Interviewer: The target is a bacterial short chain dehydrogenase, possibly just one domain of it: MNRTVLITGAGTGFGREIALRLAARQWTVIAGVEIPSQIFQLEHEAEQRGVVVQVEKLDVTDAADRARFSMLDVDVLLADFSHLRQFRVIL
The starting antibody Fv, with each chain numbered sequentially: VH: QVQLQESGPGLVKPSQTLSLTCTVSGGSISSRKSWWSWIRQPPGKGLEWIGVILYDGETTYSPSLKSRVSISWDTSKNQFSLKLSSVTPADTAVYYCARNRLIENTWYIDYWGQGTMVTVSS VL: QSALTQPPSVSGTPGQSVTISCAGANNNIFIFMKVSWYQQLPGTAPKLMIYKDDKRPSGIPDRFSGSKSGNTASLTISGLQAEDEADYYCASLINQVSYVFGTGTKLTVL

Predicted complex (target, then binder):
């Protein structure tokens, strides 16, 4: 079964690795990264692993960024609580 | 330069298995950055993706054809093949083999075979 | 398998610009997917014209351009020429390895 996921904070650390691993399991992965330079970095790593990750600028504190995602309907939302360095599965 | 050539019977009777082979030249079928697919086009109609065989030999098929289709490869002959079982006249089409590339985080088809017409008729 | 919706036909005269649209099904995930475009000249196999929404492979004239806004991708052909008369298909992933083509658009050069 193919699943869709939005991951915030996917530019570094745990979020980045989850995005790449779910893509390797054939999930449709939309990875929100906070800093534009992280787009290239994550796309490059995805290419090295032979997977596709849809990387988008998403600063969760930026209203314009959040608006681009306001109507997105995915199976799973993984929101990164960066001050806690933990992920929560949010359905 | 990579070239793909489809081969197989042009006429298949209903209920039989359609079997096609794609021979790849000018490049290796086992390249990690290349995936290999089959696409068909009924006369006068649009392109329909059938399925793919990935760099690790894993296959994925169109949901509408999944129960009747298999894709396999023979890396020693640099070939990959399509089998479509229980054909009906609705399976009449030009069949293309193709190379898919994953470059710049995008998946696209950069080489196509010439296509081979397969007619399903009594 | 859901197809991407394209107009069945468009037409133009030499020198004009024409635009061919490609719309996703009524879900919002297509907004984030990357689109490629293929030209199929009569009696031939398709040829890649645009990838990653707006990138041209080497050898494709710059009068072919792509864009994507919201749920709609577009192929624009400027400076229309008689040899541009062909069928055009958009395509996109629906997951990591599954591909979907658009319904196709016949471009007629008047």
What does the site look like?

Designer: Every structure and binding effect here is computed, with nothing measured. The light chain covers a largely nonpolar patch of the target that includes Ile30, Val52, Phe69 and Leu72. Heavy Lys33, light Lys34 and light Lys52 form salt bridges with target Glu47, Glu56 and Glu43, respectively.

Interviewer: True or false: the heavy R32I/E104L mutant is predicted to bind less tightly than the starting design.

Designer: False; predicted binding is roughly equal. Heavy Arg32 only grazes target Gln48 and Arg49, and isoleucine makes no lasting contact. Heavy 104 skims target Glu47 as either residue. The starting design stays.

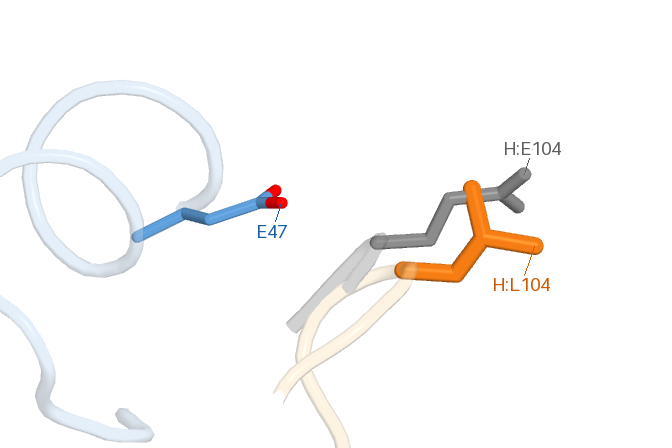
Heavy E104L beside target Glu47, with the old side chain gray, the new one orange and target residues blue. In every panel, a dashed line is a polar contact in that particular model; the text follows the consensus of the predictions, so the two can differ.

Interviewer: Does light L93P/N95T make a better or a worse binder?

Designer: Neither; the prediction stays comparable. Proline gives up light Leu93's packing on target Val52, and threonine loosens the contact with target Asn2. New backbone hydrogen bonds to target Glu47 and Thr28 may offset the lost packing. Neither replacement is kept.

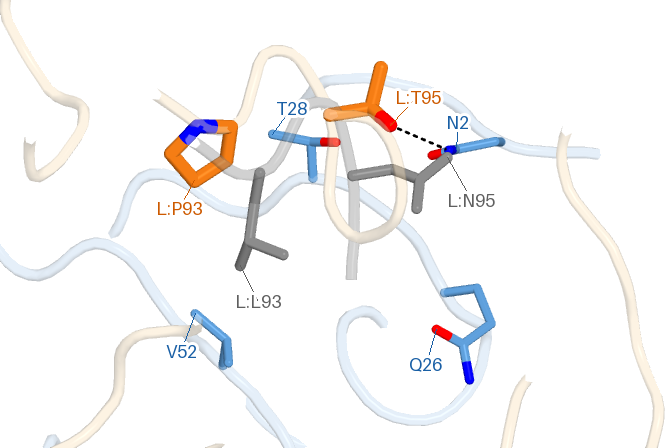
Light L93P/N95T with target Asn2, Gln26, Thr28 and Val52.

Interviewer: Will heavy R32Q/I103N/E104I/N105K let the binder engage more strongly?

Designer: No, far less strongly in the prediction, with no reliable pose. Of these four, only heavy Asn105 has substantial contacts, resting on target Glu43 and hydrogen bonding to the Val53 backbone. A long lysine may not fit there, but the blame cannot be separated.

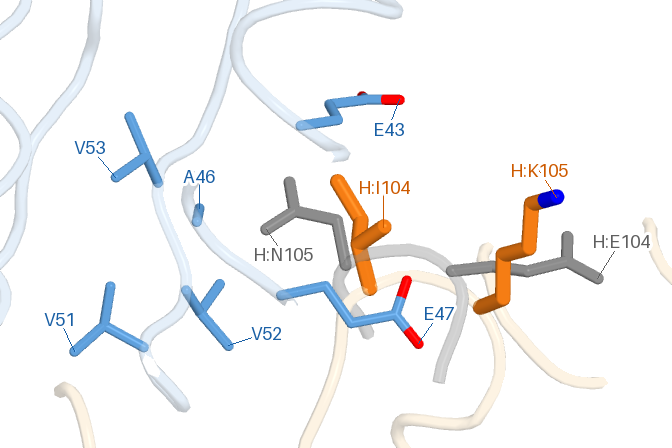
Heavy E104I/N105K, laid onto the earlier design's pose, near target Glu43, Glu47 and Val53.

Interviewer: With heavy T60N and light N28K, would binding suffer?

Designer: No, it is expected to hold steady. Heavy 60 loses a faint contact with target Gln26. Lysine at light 28 still lies against target Met71, though without asparagine's hydrogen bond to that backbone, so the bond seems dispensable. The starting design remains the best so far.

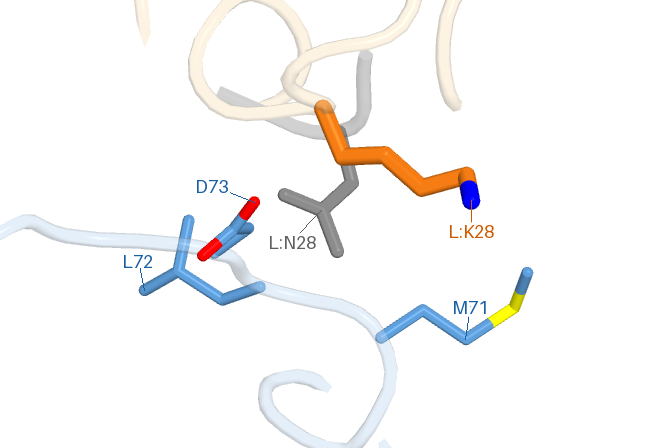
Light N28K near target Met71, Leu72 and Asp73.

Interviewer: True or false: heavy N105G with light N28K/I31P/V97T is predicted to weaken binding.

Designer: False; it binds more tightly in the model, and all four replacements carry forward. Glycine surrenders heavy Asn105's packing and hydrogen bond, while light 28 shifts from target Met71 to Asp73, an acidic neighbor that suits lysine. Light 31 stays clear of the target, and light 97 still just brushes Gln26. Glycine may let CDR-H3 settle more easily, but no replacement earns the credit alone.

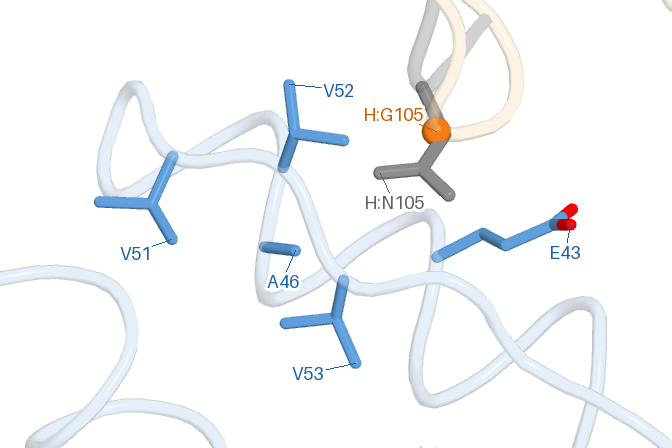
Heavy N105G near target Glu43, Val52 and Val53.

Interviewer: Is light I94N/Q96I better or worse than the best design so far?

Designer: Much worse, as predicted, and no dependable pose emerges. Light Ile94 hardly reaches target Thr28, but light Gln96 nestles against target Ala23, Gln26 and Val52 and hydrogen bonds to the Trp27 and Val52 backbones. Isoleucine's side chain cannot form such bonds, which is the likelier cause.

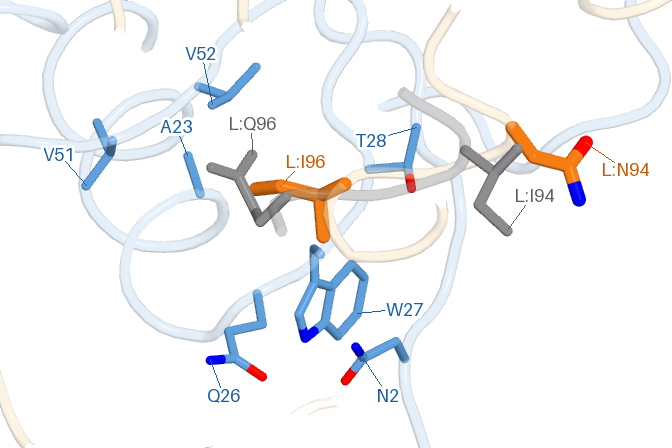
Light I94N/Q96I with target Ala23, Gln26, Trp27, Thr28 and Val52.

Interviewer: Will heavy Y55E/G105R strengthen the hold on the target?

Designer: No, the predicted hold is far weaker, and the binder has no clear placement. Heavy Tyr55 rests on target Gly50, and glutamate trades that flat ring for a charge near an acidic helix. Arginine adds bulk where glycine sits close to target Glu43, Val52 and Val53. Either could be responsible.

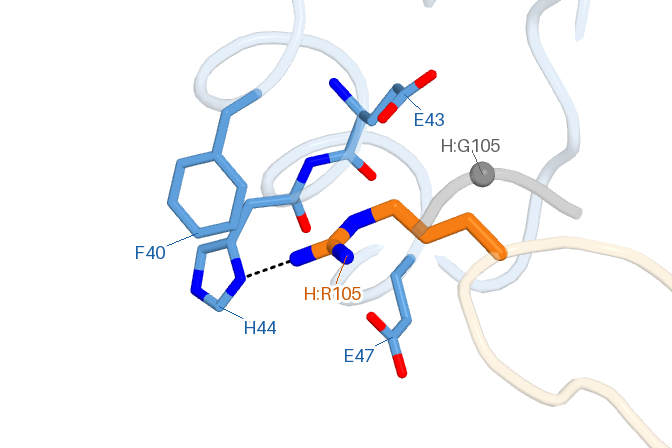
Heavy G105R near target Phe40, Glu43, His44 and Glu47.

Interviewer: If heavy R32Y and light F32L were made, would binding suffer?

Designer: Yes, severely in the model, which settles on no convincing pose. Heavy Arg32 is marginal, near target Gln48 and Gly50, whereas light Phe32 spans target Ile30, Glu56, Phe69 and Leu72. Leucine is also hydrophobic, but may be too small to replace the ring.

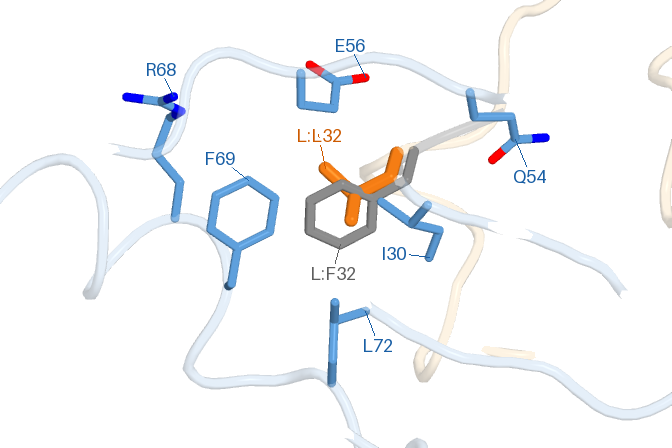
Light F32L among target Ile30, Glu56, Phe69 and Leu72.

Interviewer: True or false: heavy W35R with light N95T lowers predicted affinity.

Designer: False; predicted affinity rises, and this becomes the best design so far. Heavy 35 goes from grazing target Gly50 and Val52 to grazing Gly50 alone, and light 95 stays loosely beside target Asn2 and Thr28. Heavy Thr106 gains packing on target Val52 as heavy Leu102 loses it on Gly50. These small shifts do not explain the gain.

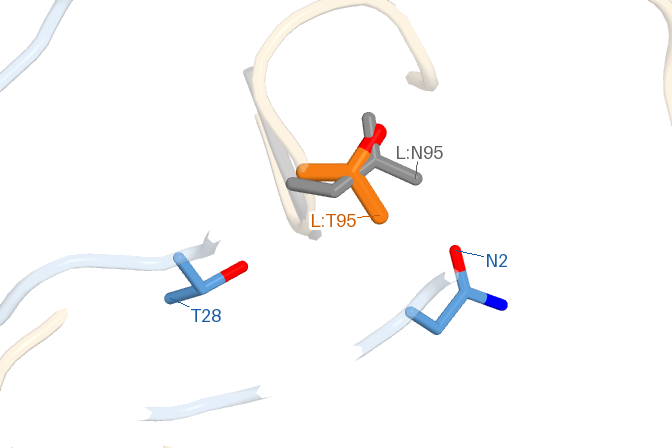
Light N95T beside target Asn2 and Thr28.

Interviewer: Does heavy G105R with light N27G/K28T/T95A give a better or a worse binder?

Designer: A far worse one, by prediction. Heavy Arg105 does gain packing and a salt bridge with target Glu47. Light Gly27 takes over the backbone bond to target Asp73 from position 28, and light Ala95 contacts target Asn2 and Thr28. But light Lys34 and Lys52 both lose their salt bridges, suggesting that the new contacts come at the expense of the wider fit.

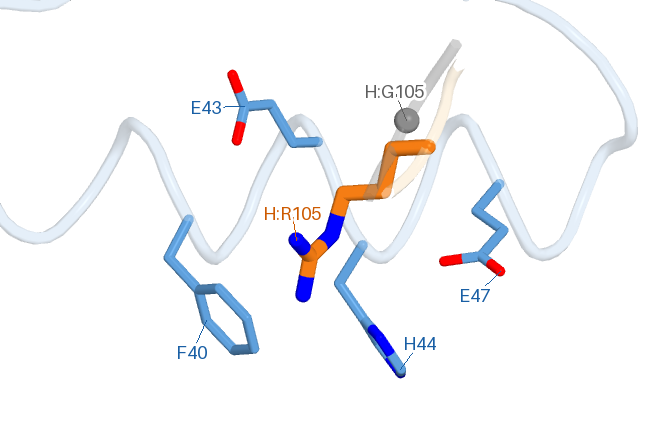
Heavy G105R with target Phe40, Glu43, His44 and Glu47.

Interviewer: Will heavy G105I with light K28L engage the target more strongly?

Designer: No, computed binding is much weaker and the pose uncertain. Light Lys28 lies against target Asp73, their backbones hydrogen bonded, and leucine removes the complementary charge. Branched isoleucine may also crowd heavy 105 against the target, consistent with the lysine and arginine mutants there.

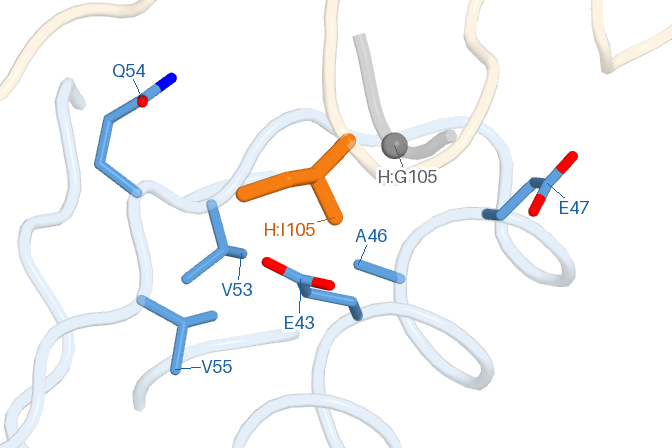
Heavy G105I near target Glu43, Glu47 and Val53.

Interviewer: Would binding suffer with light K28R/L93F?

Designer: Yes, it is predicted to. Arginine preserves both the packing and the backbone bond with target Asp73. Phenylalanine presses on target Val52, which leucine only brushes at this stage, and heavy Leu102 and Trp107 gain packing too. The contacts do not account for the decline, so a fuller interface need not be a better one.

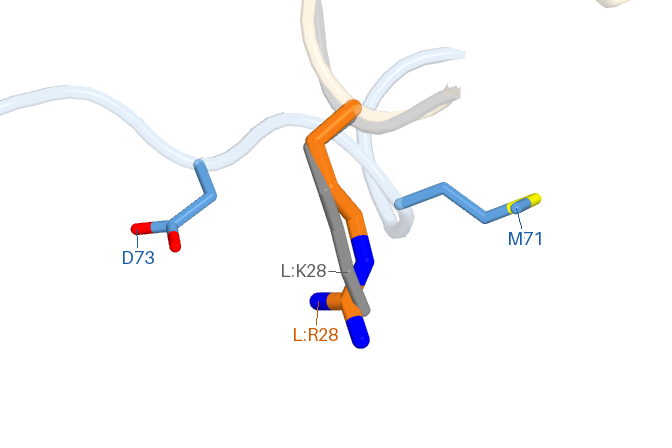
Light K28R beside target Met71 and Asp73.

Interviewer: True or false: heavy R35H with light N27I/I29F/T97S is predicted to bind less tightly.

Designer: True, far less tightly in the model. Heavy 35 and light 97 keep their faint contacts, while light 27 loses one with target Met71. Light Ile29 sits on target Ile30, but phenylalanine lands on Thr28 instead, and light Met33 loses its packing on target Gln54. The larger ring may disturb how CDR-L1 lies across the strands.

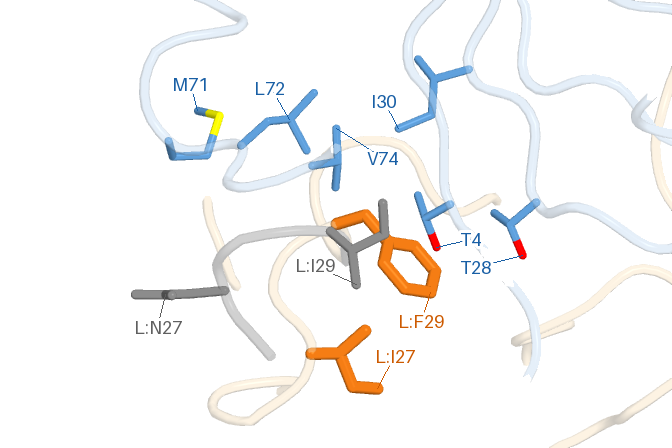
Light N27I/I29F near target Thr28, Ile30, Met71 and Leu72.

Interviewer: Does heavy N100G/Y108A make the binder better or worse?

Designer: Better, in the prediction, and both replacements join the best design so far. Neither position has a steady target contact before or after. Yet heavy Arg32 now packs against target Arg49 and Gly50, and heavy Lys33 against Glu47, while heavy Leu102 and Thr106 each shed a contact. Trimming the base of CDR-H3 may allow neighboring CDR-H1 to sit closer.

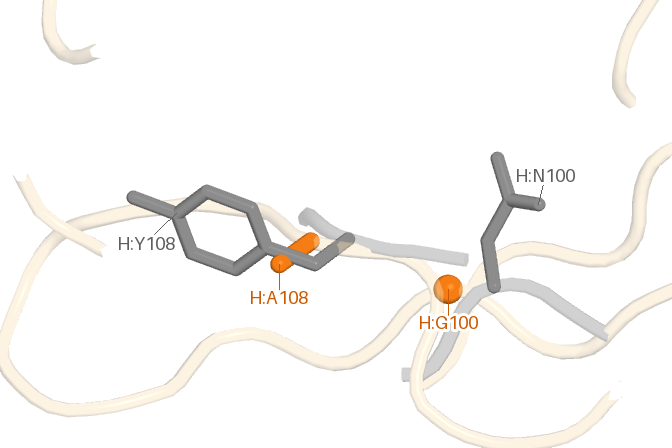
Heavy N100G/Y108A, with no target residue near enough to draw.

Interviewer: Will heavy R32L/W107A with light M33Q/K52Y tighten binding?

Designer: No, modelled binding is far looser. Heavy Leu32 keeps target Gly50 but loses Arg49, and heavy 107 no longer reaches Val52. Glutamine gives up light Met33's packing on target Thr28 and Gln54, and tyrosine replaces the Glu43 salt bridge with packing and a hydrogen bond. Bonds to the target's Gly50 and Asp73 backbones also vanish, so several losses probably add up.

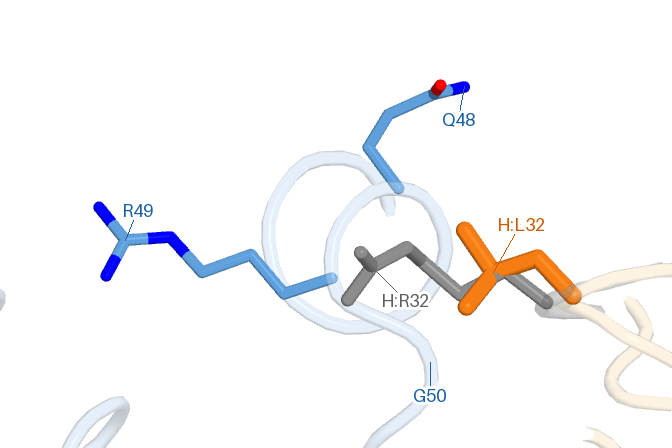
Heavy R32L beside target Gln48, Arg49 and Gly50.

Interviewer: If heavy I103V and light F32T were made, would binding suffer?

Designer: Yes, predicted binding falls sharply. Heavy 103 skims target Glu47 either way. Light Thr32 retains phenylalanine's partners and adds a hydrogen bond to target Gln54, while light Met33 loses its packing there. As with leucine, the smaller side chain probably fills the hydrophobic patch poorly.

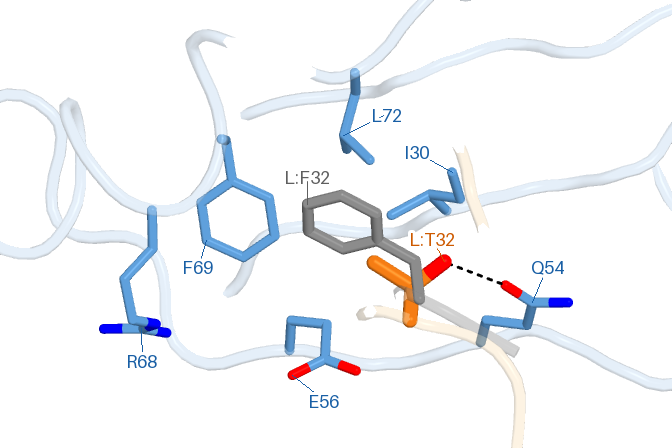
Light F32T among target Ile30, Gln54, Glu56, Phe69 and Leu72.

Interviewer: Which design comes out best overall?

Designer: The one carrying heavy W35R/N100G/N105G/Y108A and light N28K/I31P/N95T/V97T. It is predicted to bind far better than the start, with a confidently modelled interface.
Its sequence: VH: QVQLQESGPGLVKPSQTLSLTCTVSGGSISSRKSRWSWIRQPPGKGLEWIGVILYDGETTYSPSLKSRVSISWDTSKNQFSLKLSSVTPADTAVYYCARGRLIEGTWAIDYWGQGTMVTVSS VL: QSALTQPPSVSGTPGQSVTISCAGANNKIFPFMKVSWYQQLPGTAPKLMIYKDDKRPSGIPDRFSGSKSGNTASLTISGLQAEDEADYYCASLITQTSYVFGTGTKLTVL

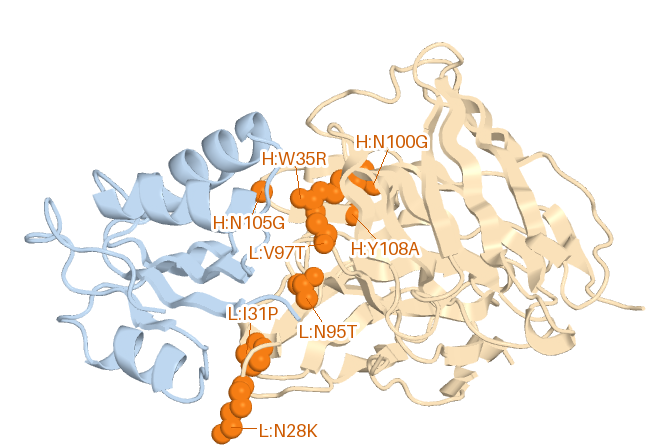
The whole final complex, with the target pale blue, the binder pale orange and side chains that differ from the start as orange spheres.

Interviewer: What does this target want from a binder?

Designer: The predictions favor an aromatic ring at light 32 over target Ile30, Phe69 and Leu72, flanked by light Ile29 and Met33. They favor glutamine at light 96 to reach the target's Trp27 and Val52 backbones. Lysines at heavy 33, light 34 and light 52 pair with the target's glutamates, and light Lys28 meets Asp73. Heavy Arg32 and Arg35 lie by target Gly50, with Arg35 bonding to its backbone. In CDR-H3, small residues are favored at heavy 100, 105 and 108.

The predictions argue against bulk at heavy 105, a smaller side chain at light 32, a nonpolar one at light 96, and new contacts gained at the cost of existing salt bridges. Since every mutant combines replacements, each single-position preference remains an inference.